# Mutating a nanobody against a HicA family toxin

The target was an addiction module toxin of the HicA family, from Micromonosporaceae.

Target sequence: MRRTDLIKKIHHAAVRAGTTFVLVREGGSHSIFRCGGQCIVVPRHREISEMTARGIMRDLDAVLGKDWWK

Starting nanobody, numbered sequentially rather than by an antibody scheme: EVQLVESGGGLVQPGRSLTLSCAASGFIDITEQIGWYRQAPGKQRELVAAIQARATYYADSVKGRFTISRDNAKNSIYLQMNSLRPEDTALYYCARLDIDDDTVRLVWGQGTQVTVSS

Co-folded model of the target and the binder:
């Protein structure tokens, strides 16, 4: 999936959950975000593998709600 | 494009307080992430506090001492900094997270210097 689509999906879910979604810093190959206090690492590739994207989304279940990405 | 201008920095003694202001040139949607970042000499720029709608985030190093707030009528974001320490010395930036179809980036102000020294 496109990196920007993943980031938009998380952003919209954070708004619905009433929590923050912040960019902490940019690295050379990845971006560090926090969503409601959960640290997530997003690759800086234009396309993110579906396995990586699903892993990131599942890591946010605790913050955004179980299966929020469905 | 909405521009951000920081103000309120200065030289203060440890234990004192300062309020930083971030004035926006136009409307910022309340769902957009806006934050305060800082860069100390020789260090990477770090997130200090952020606000999105009514939700707030604070870095562990500033929890209980700093408070971020928003005044929508003035298009302004504030950082109240209490119990200042020498380690808080940095150039402080206001930034908004800009998400579009092709890019995700922070749009920065020019920064305001805070120096905490006895």

Nothing was measured in a lab: every structure and every outcome here was a computer prediction.

## CDR3, CDR2 and the target's strand

The first variant changed leucine 97 to proline and aspartate 100 to threonine, both in the binder's CDR3, and was predicted to hurt binding badly. Leu97 had rested against the target's Leu23, a hydrophobic residue on a strand, while Asp100 had only grazed the target's Thr4 and Lys8. The mutant could not be placed reliably on the target, so there were no new contacts to read. Proline may have removed packing and distorted the base of the loop, although this pair did not separate the two mutations.

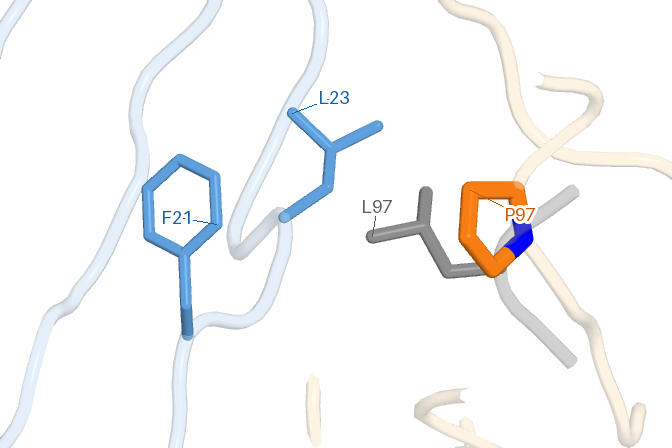
Leucine 97 to proline, with the old side chain in gray, the new one in orange, and the target's Phe21 and Leu23 in blue. Here and below, any dashes link polar atoms that lie close in one sampled model; some don't hold up in repeat predictions, and the text doesn't count them.

In CDR2, glutamine 52 to tyrosine made the nanobody bind about the same in the prediction. Gln52 had hydrogen bonded to the target's His11 and Phe21 backbone and leaned on its Thr20. The larger tyrosine still bonded to His11 and spread across the target's Val15, Thr19, Thr20 and Phe21. But the bond to the Phe21 backbone went, as did one from the binder's Tyr57 to the target's Arg34, so gains and losses may have cancelled.

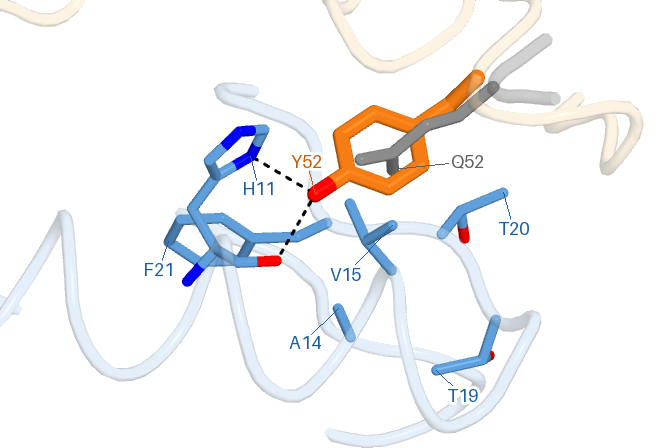
Glutamine 52 to tyrosine, among the target's His11, Val15, Thr19, Thr20 and Phe21.

Relative to the parent, still the starting design, threonine 56 to alanine with aspartate 102 to leucine hardly altered the predicted association. Before and after, binder position 56 just brushed the target's Thr20, and position 102 its Arg2 and Thr4. A leucine pays off when it can be buried, and this polar edge apparently offered little cover.

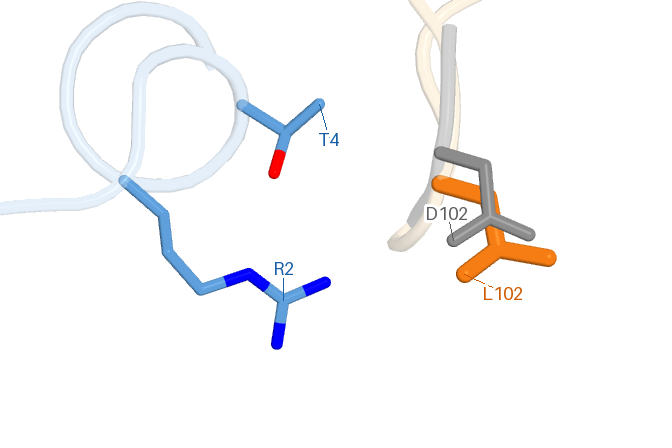
Aspartate 102 to leucine, beside the target's Arg2 and Thr4.

Now, when it came to glutamine 52 to asparagine with leucine 106 to phenylalanine, predicted binding got worse. Asparagine, one carbon shorter, gave up the glutamine's contacts with the target's His11, Thr20 and Phe21 and bonded to its Thr19 backbone instead. Phe106 kept the leucine's contact with the target's Leu23 and added Phe33, but the binder's Leu97 came off Leu23. Either shorter reach or crowding by the ring could have been responsible.

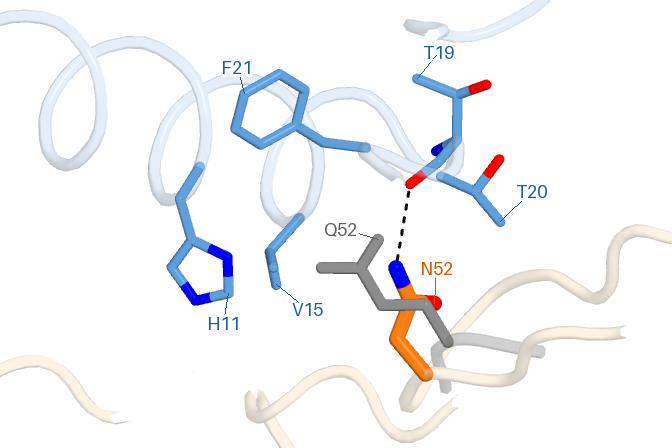
Glutamine 52 to asparagine, with the target's His11, Val15, Thr19, Thr20 and Phe21.

Leucine 97 to glycine was evaluated alone, and this binder was predicted to bind far more weakly than the parent. With no side chain, position 97 lost its hold on the target's Leu23 and found no lasting replacement. Here the loss belonged to one position, probably through missing hydrophobic packing and perhaps a looser backbone.

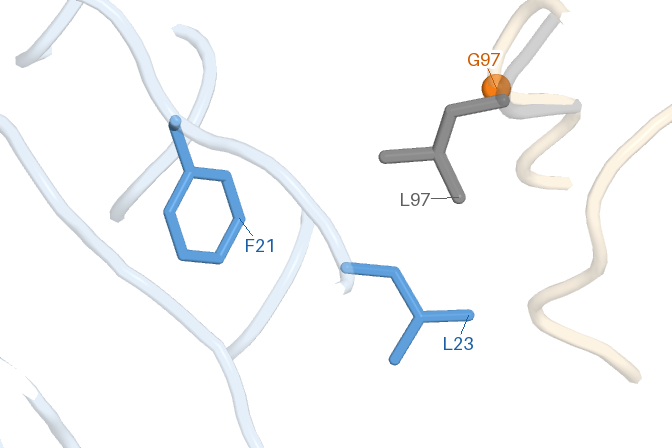
Leucine 97 to glycine, facing the target's Phe21 and Leu23.

With alanine 55 to valine and leucine 97 to isoleucine, the modelled engagement with the target faded. Val55 kept the alanine's contact with the target's Thr19 and added Thr20, but Ile97 no longer held the target's Leu23. Isoleucine branches closer to the backbone than leucine, so its shape may have suited the site less well, though the valine could have contributed too.

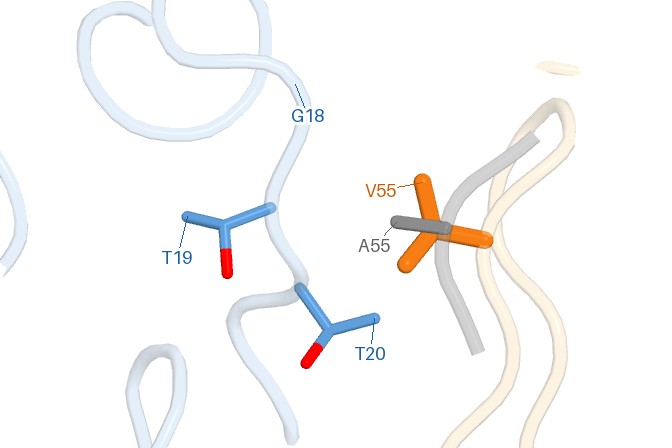
Alanine 55 to valine, near the target's Gly18, Thr19 and Thr20.

Arginine 54 to glycine, in CDR2, seemed from the prediction to help binding. Neither residue made a lasting contact, but the surroundings shifted. The binder's Glu46 met the target's Val24, its Leu47 formed a backbone hydrogen bond with that same valine, and its Tyr57 settled on the target's Val22. Meanwhile, the binder's Ala55 left the target's Thr19, and Tyr57 lost its bond to the target's Arg34. Glycine allows turns that other residues resist, which may have let the framework sit better along the strand. This variant became the parent.

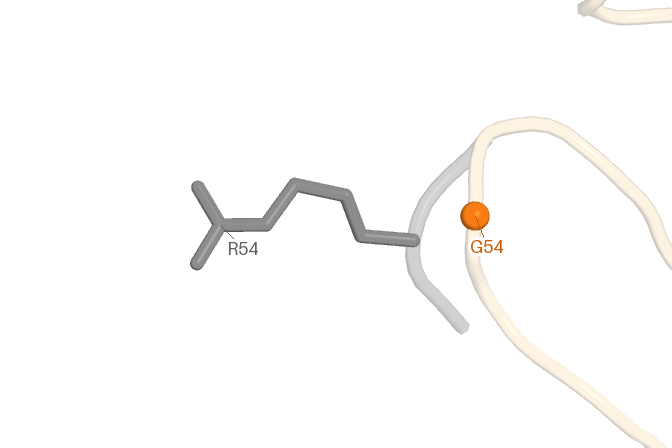
Arginine 54 to glycine, with no target residue close enough to be drawn.

## The binder's loops and the target's helix

Valine 104 to threonine made the nanobody bind no differently, as far as the prediction could tell. Val104 had touched Thr4 and Ile7 on the target's helix. Threonine, similar in shape but more polar, kept only Ile7, suggesting that the Thr4 contact was dispensable.

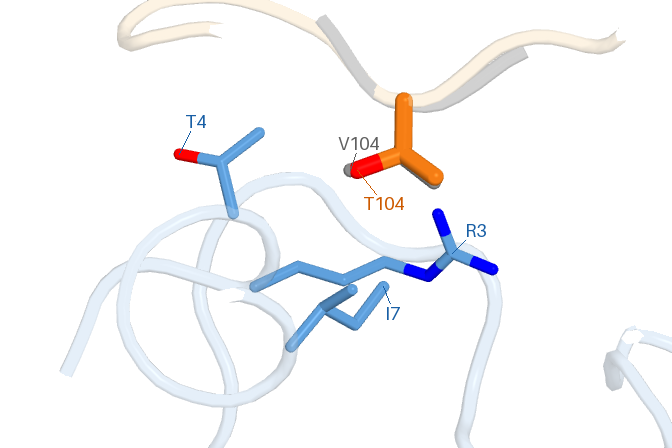
Valine 104 to threonine, against the target's Arg3, Thr4 and Ile7.

Relative to the parent, aspartate 100 to threonine with threonine 103 to aspartate left the computed association about the same. Both positions stayed at the fringe, 100 near the target's Thr4 and Lys8, and 103 near its Thr4. Moving a negative charge between such lightly engaged sites apparently mattered little.

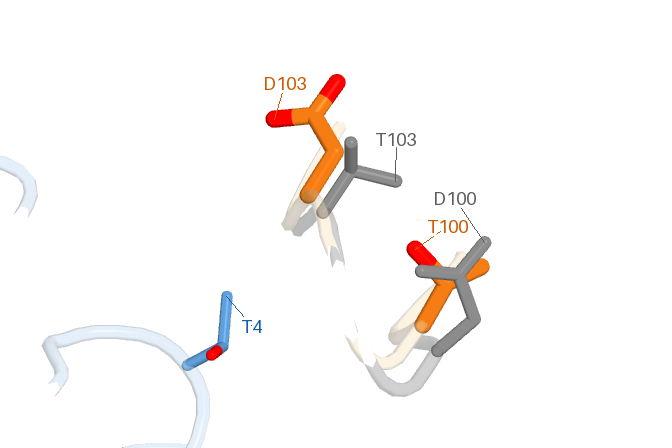
Aspartate 100 to threonine and threonine 103 to aspartate, with the target's Thr4.

When it came to leucine 97 to isoleucine with valine 104 to isoleucine, predicted binding got far worse. Yet position 97 still touched the target's Leu23, and 104 its Thr4 and Ile7. The visible losses lay elsewhere: the binder's Ile99 left the target's His11, and the binder's Glu46 left the target's Val24. One or both mutations may have nudged CDR3 out of position.

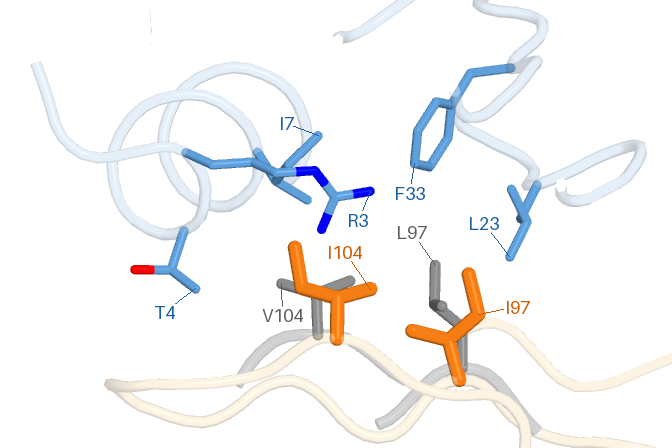
Leucine 97 to isoleucine and valine 104 to isoleucine, with the target's Thr4, Ile7, Leu23 and Phe33.

Next came aspartate 98 to arginine with threonine 103 to aspartate, a binder expected to bind more strongly than the parent. The contacts did not explain it. Position 98 had no lasting target partner before or after, and 103 still only skimmed the target's Thr4. Asp103 had already appeared in a neutral pair, which hinted at the arginine, but that mutation was never tested alone. Both were carried forward.

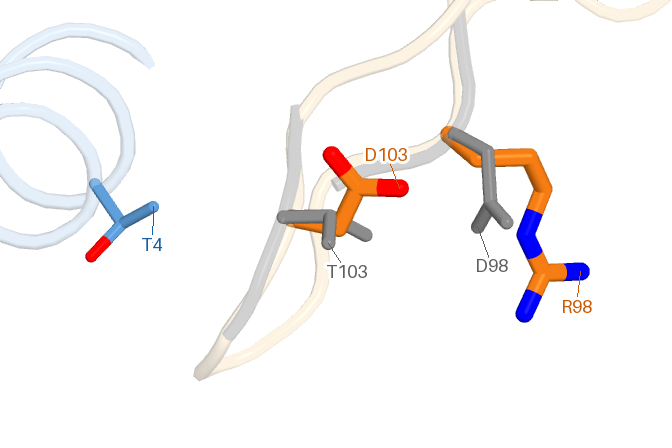
Aspartate 98 to arginine and threonine 103 to aspartate, with the target's Thr4.

With aspartate 100 to threonine alone, the new parent's predicted engagement remained steady. Both side chains merely grazed the target's Thr4 and Lys8, so the negative charge seemed to offer little despite the nearby lysine.

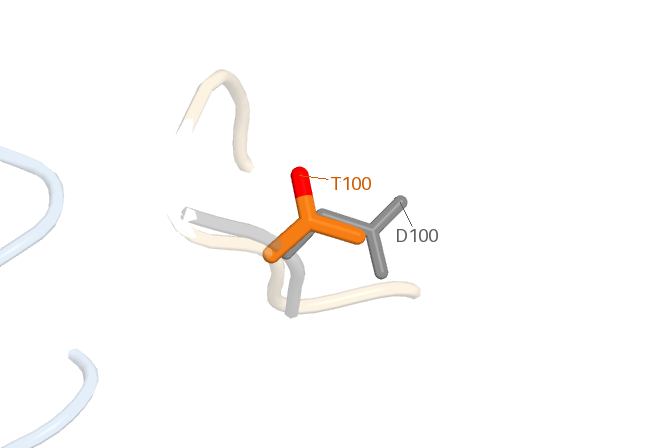
Aspartate 100 to threonine, with no target residue near enough to be drawn.

Aspartate 100 to arginine with aspartate 103 to leucine also seemed neutral for predicted binding. Their faint contacts with the target's helix persisted, although the binder's Asp101 lost a backbone hydrogen bond to the target's Arg2. Accepting a charge reversal and a hydrophobic replacement together fitted the picture of two largely exposed positions.

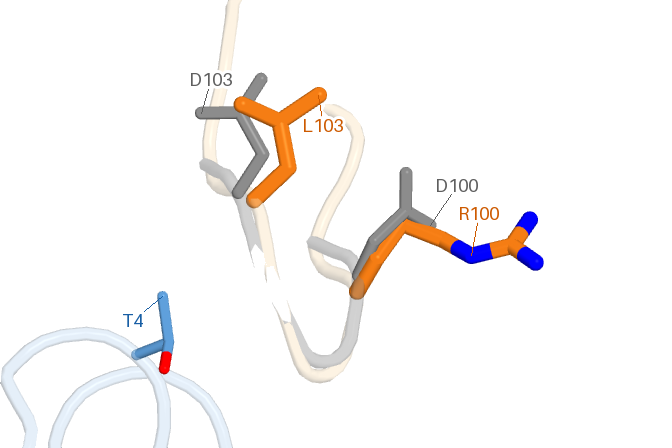
Aspartate 100 to arginine and aspartate 103 to leucine, near the target's Thr4.

Aspartate 29 to serine, in CDR1, with alanine 53 to serine, in CDR2, made no real difference to how the nanobody was predicted to bind. Position 29 had no lasting contact either way, and Ser53 gained just a glancing touch on the target's Val15, presumably too light to matter.

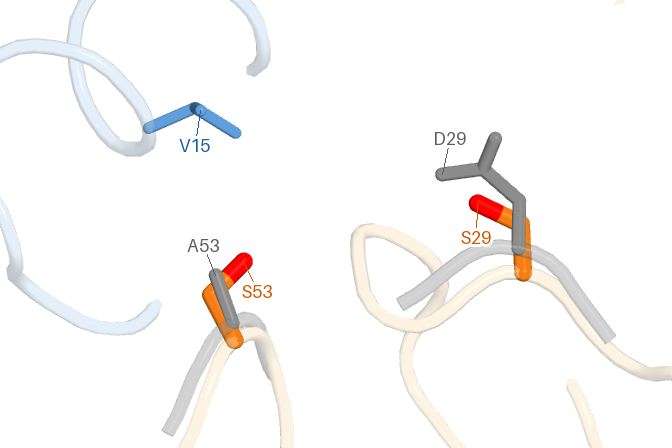
Aspartate 29 to serine and alanine 53 to serine, with the target's Val15.

Relative to the parent, isoleucine 99 to arginine did not appreciably alter the modelled association. Ile99 had lain across the target's Ile7, Lys8 and His11. Arginine kept only His11 but added a hydrogen bond to it, while the binder's Gln52 lost its own. Elsewhere, the binder's Thr31 left the target's Val15, and its Gln44 bonded to the target's Arg25. New polar contacts may have offset the lost packing.

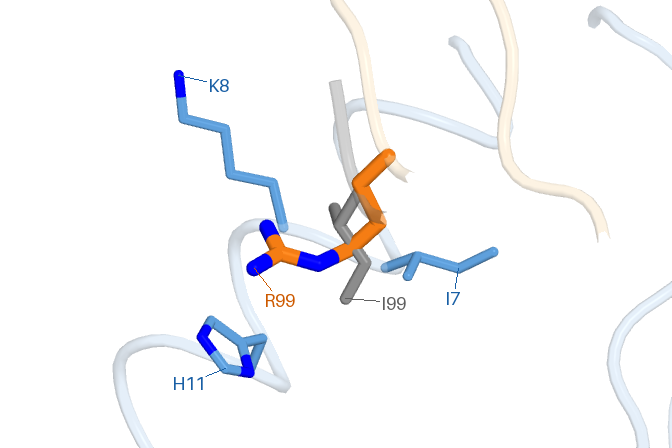
Isoleucine 99 to arginine, beside the target's Ile7, Lys8 and His11.

As for leucine 97 to isoleucine with valine 104 to leucine, predicted binding got much worse. Ile97 still met the target's Leu23, and Leu104 kept the target's Ile7 while trading Thr4 for Phe33. Once again the binder's Ile99 came off the target's His11. Every variant carrying Ile97 had lost ground, making it the main suspect, although it always had a companion and extra bulk at 104 may have deepened the loss.

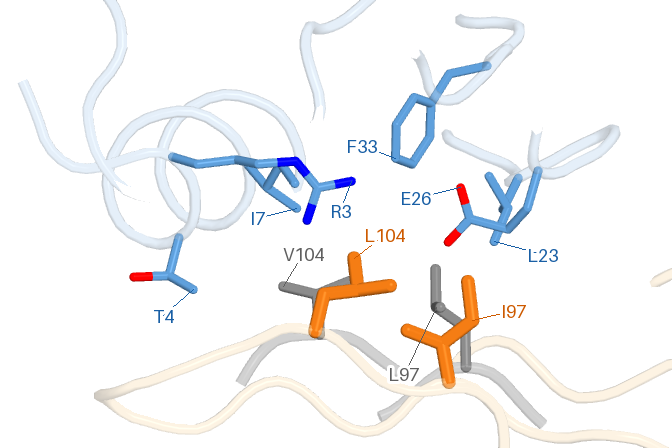
Leucine 97 to isoleucine and valine 104 to leucine, with the target's Thr4, Ile7, Leu23 and Phe33.

## The CDR2 turn and the CDR3 tip

Alanine 55 to glycine was evaluated with aspartate 100 to threonine, and this binder was predicted to bind more strongly than the parent. Position 55 exchanged packing on the target's Thr19 for a light touch on Thr20, while Thr100 grazed only the target's Lys8. The binder's Ile99 now reached the target's Phe21, though its Gln52 lost the bond to the target's His11. Since Thr100 alone had been neutral on this same parent, the glycine was the likelier cause, perhaps by easing the turn. Both mutations entered the parent.

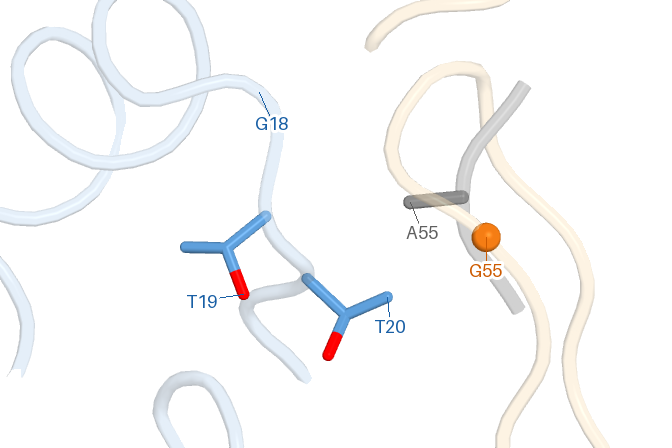
Alanine 55 to glycine, next to the target's Gly18, Thr19 and Thr20.

With glycine 54 to arginine and glycine 55 to alanine, the predicted engagement faded sharply. Gly54 had skimmed the target's loop from Gly18 to Thr20, whereas Arg54 held nothing steadily; Ala55 returned to the target's Thr19. Farther away, the binder lost Leu47's backbone bond to the target's Val24, Ile99's packing on its Phe21, and Asp102's salt bridge with its Arg2. This suggested that the turn influenced how the whole nanobody sat. The glycines stayed.

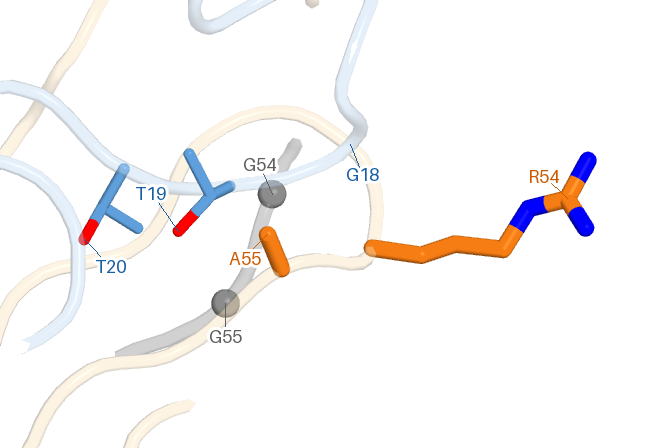
Glycine 54 to arginine and glycine 55 to alanine, with the target's Gly18, Thr19 and Thr20.

Aspartate 101 to glutamate seemed to leave computed binding about where it was. The longer acid kept the salt bridge to the target's Lys8 but lost the backbone hydrogen bond to its Arg2, and the binder's Ile99 slipped off the target's Ile7 and Phe21. Keeping the charge pair may have been enough. The parent retained its aspartate.

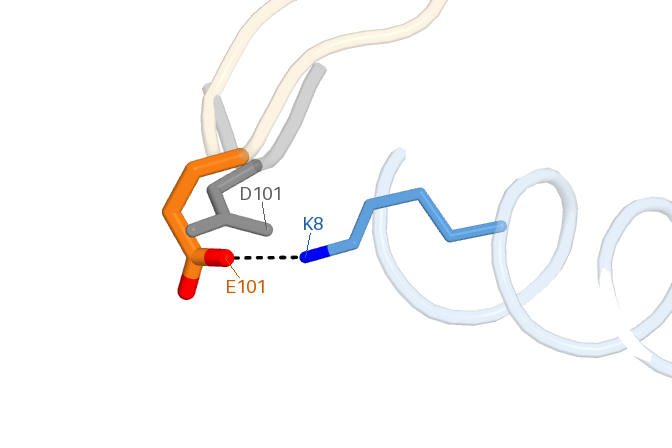
Aspartate 101 to glutamate, facing the target's Lys8.

## The whole interface

The best design carried arginine 54 to glycine, alanine 55 to glycine, aspartate 98 to arginine, aspartate 100 to threonine and threonine 103 to aspartate. It was predicted to bind far better than the start, with a confidently modelled interface.

Final sequence: EVQLVESGGGLVQPGRSLTLSCAASGFIDITEQIGWYRQAPGKQRELVAAIQAGGTYYADSVKGRFTISRDNAKNSIYLQMNSLRPEDTALYYCARLRITDDDVRLVWGQGTQVTVSS

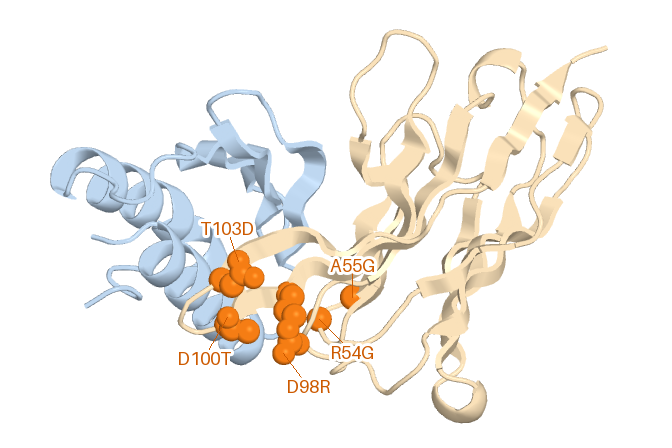
The final complex, with the target in pale blue, the binder in pale orange, and side chains that differ from the start as orange spheres.

So what did this target want? The predictions favored a close hydrophobic fit along its strand: the binder's Leu97 and Leu106 on the target's Leu23, and the binder's Leu47 and Tyr57 on the target's Val22. Around these, the binder's Gln33, Tyr37 and Gln52, and the backbone of Leu47, hydrogen bonded to the strand's backbone. Tyrosine was also accepted at 52.

Against the target's helix, the favored design packed Ile99 and Val104 and paired Asp101 with the target's Lys8. This side was more forgiving, accepting arginine at 99, glutamate at 101 or threonine at 104. Binder positions 100, 102 and 103 tolerated quite different chemistry.

The predicted gains came from positions with little direct contact: glycines at 54 and 55, and Arg98 together with Asp103. What the predictions argued against was restoring side chains to both glycines, combining Asn52 with Phe106, and above all replacing Leu97, since every variant that did so fared worse, even with a residue as similar as isoleucine.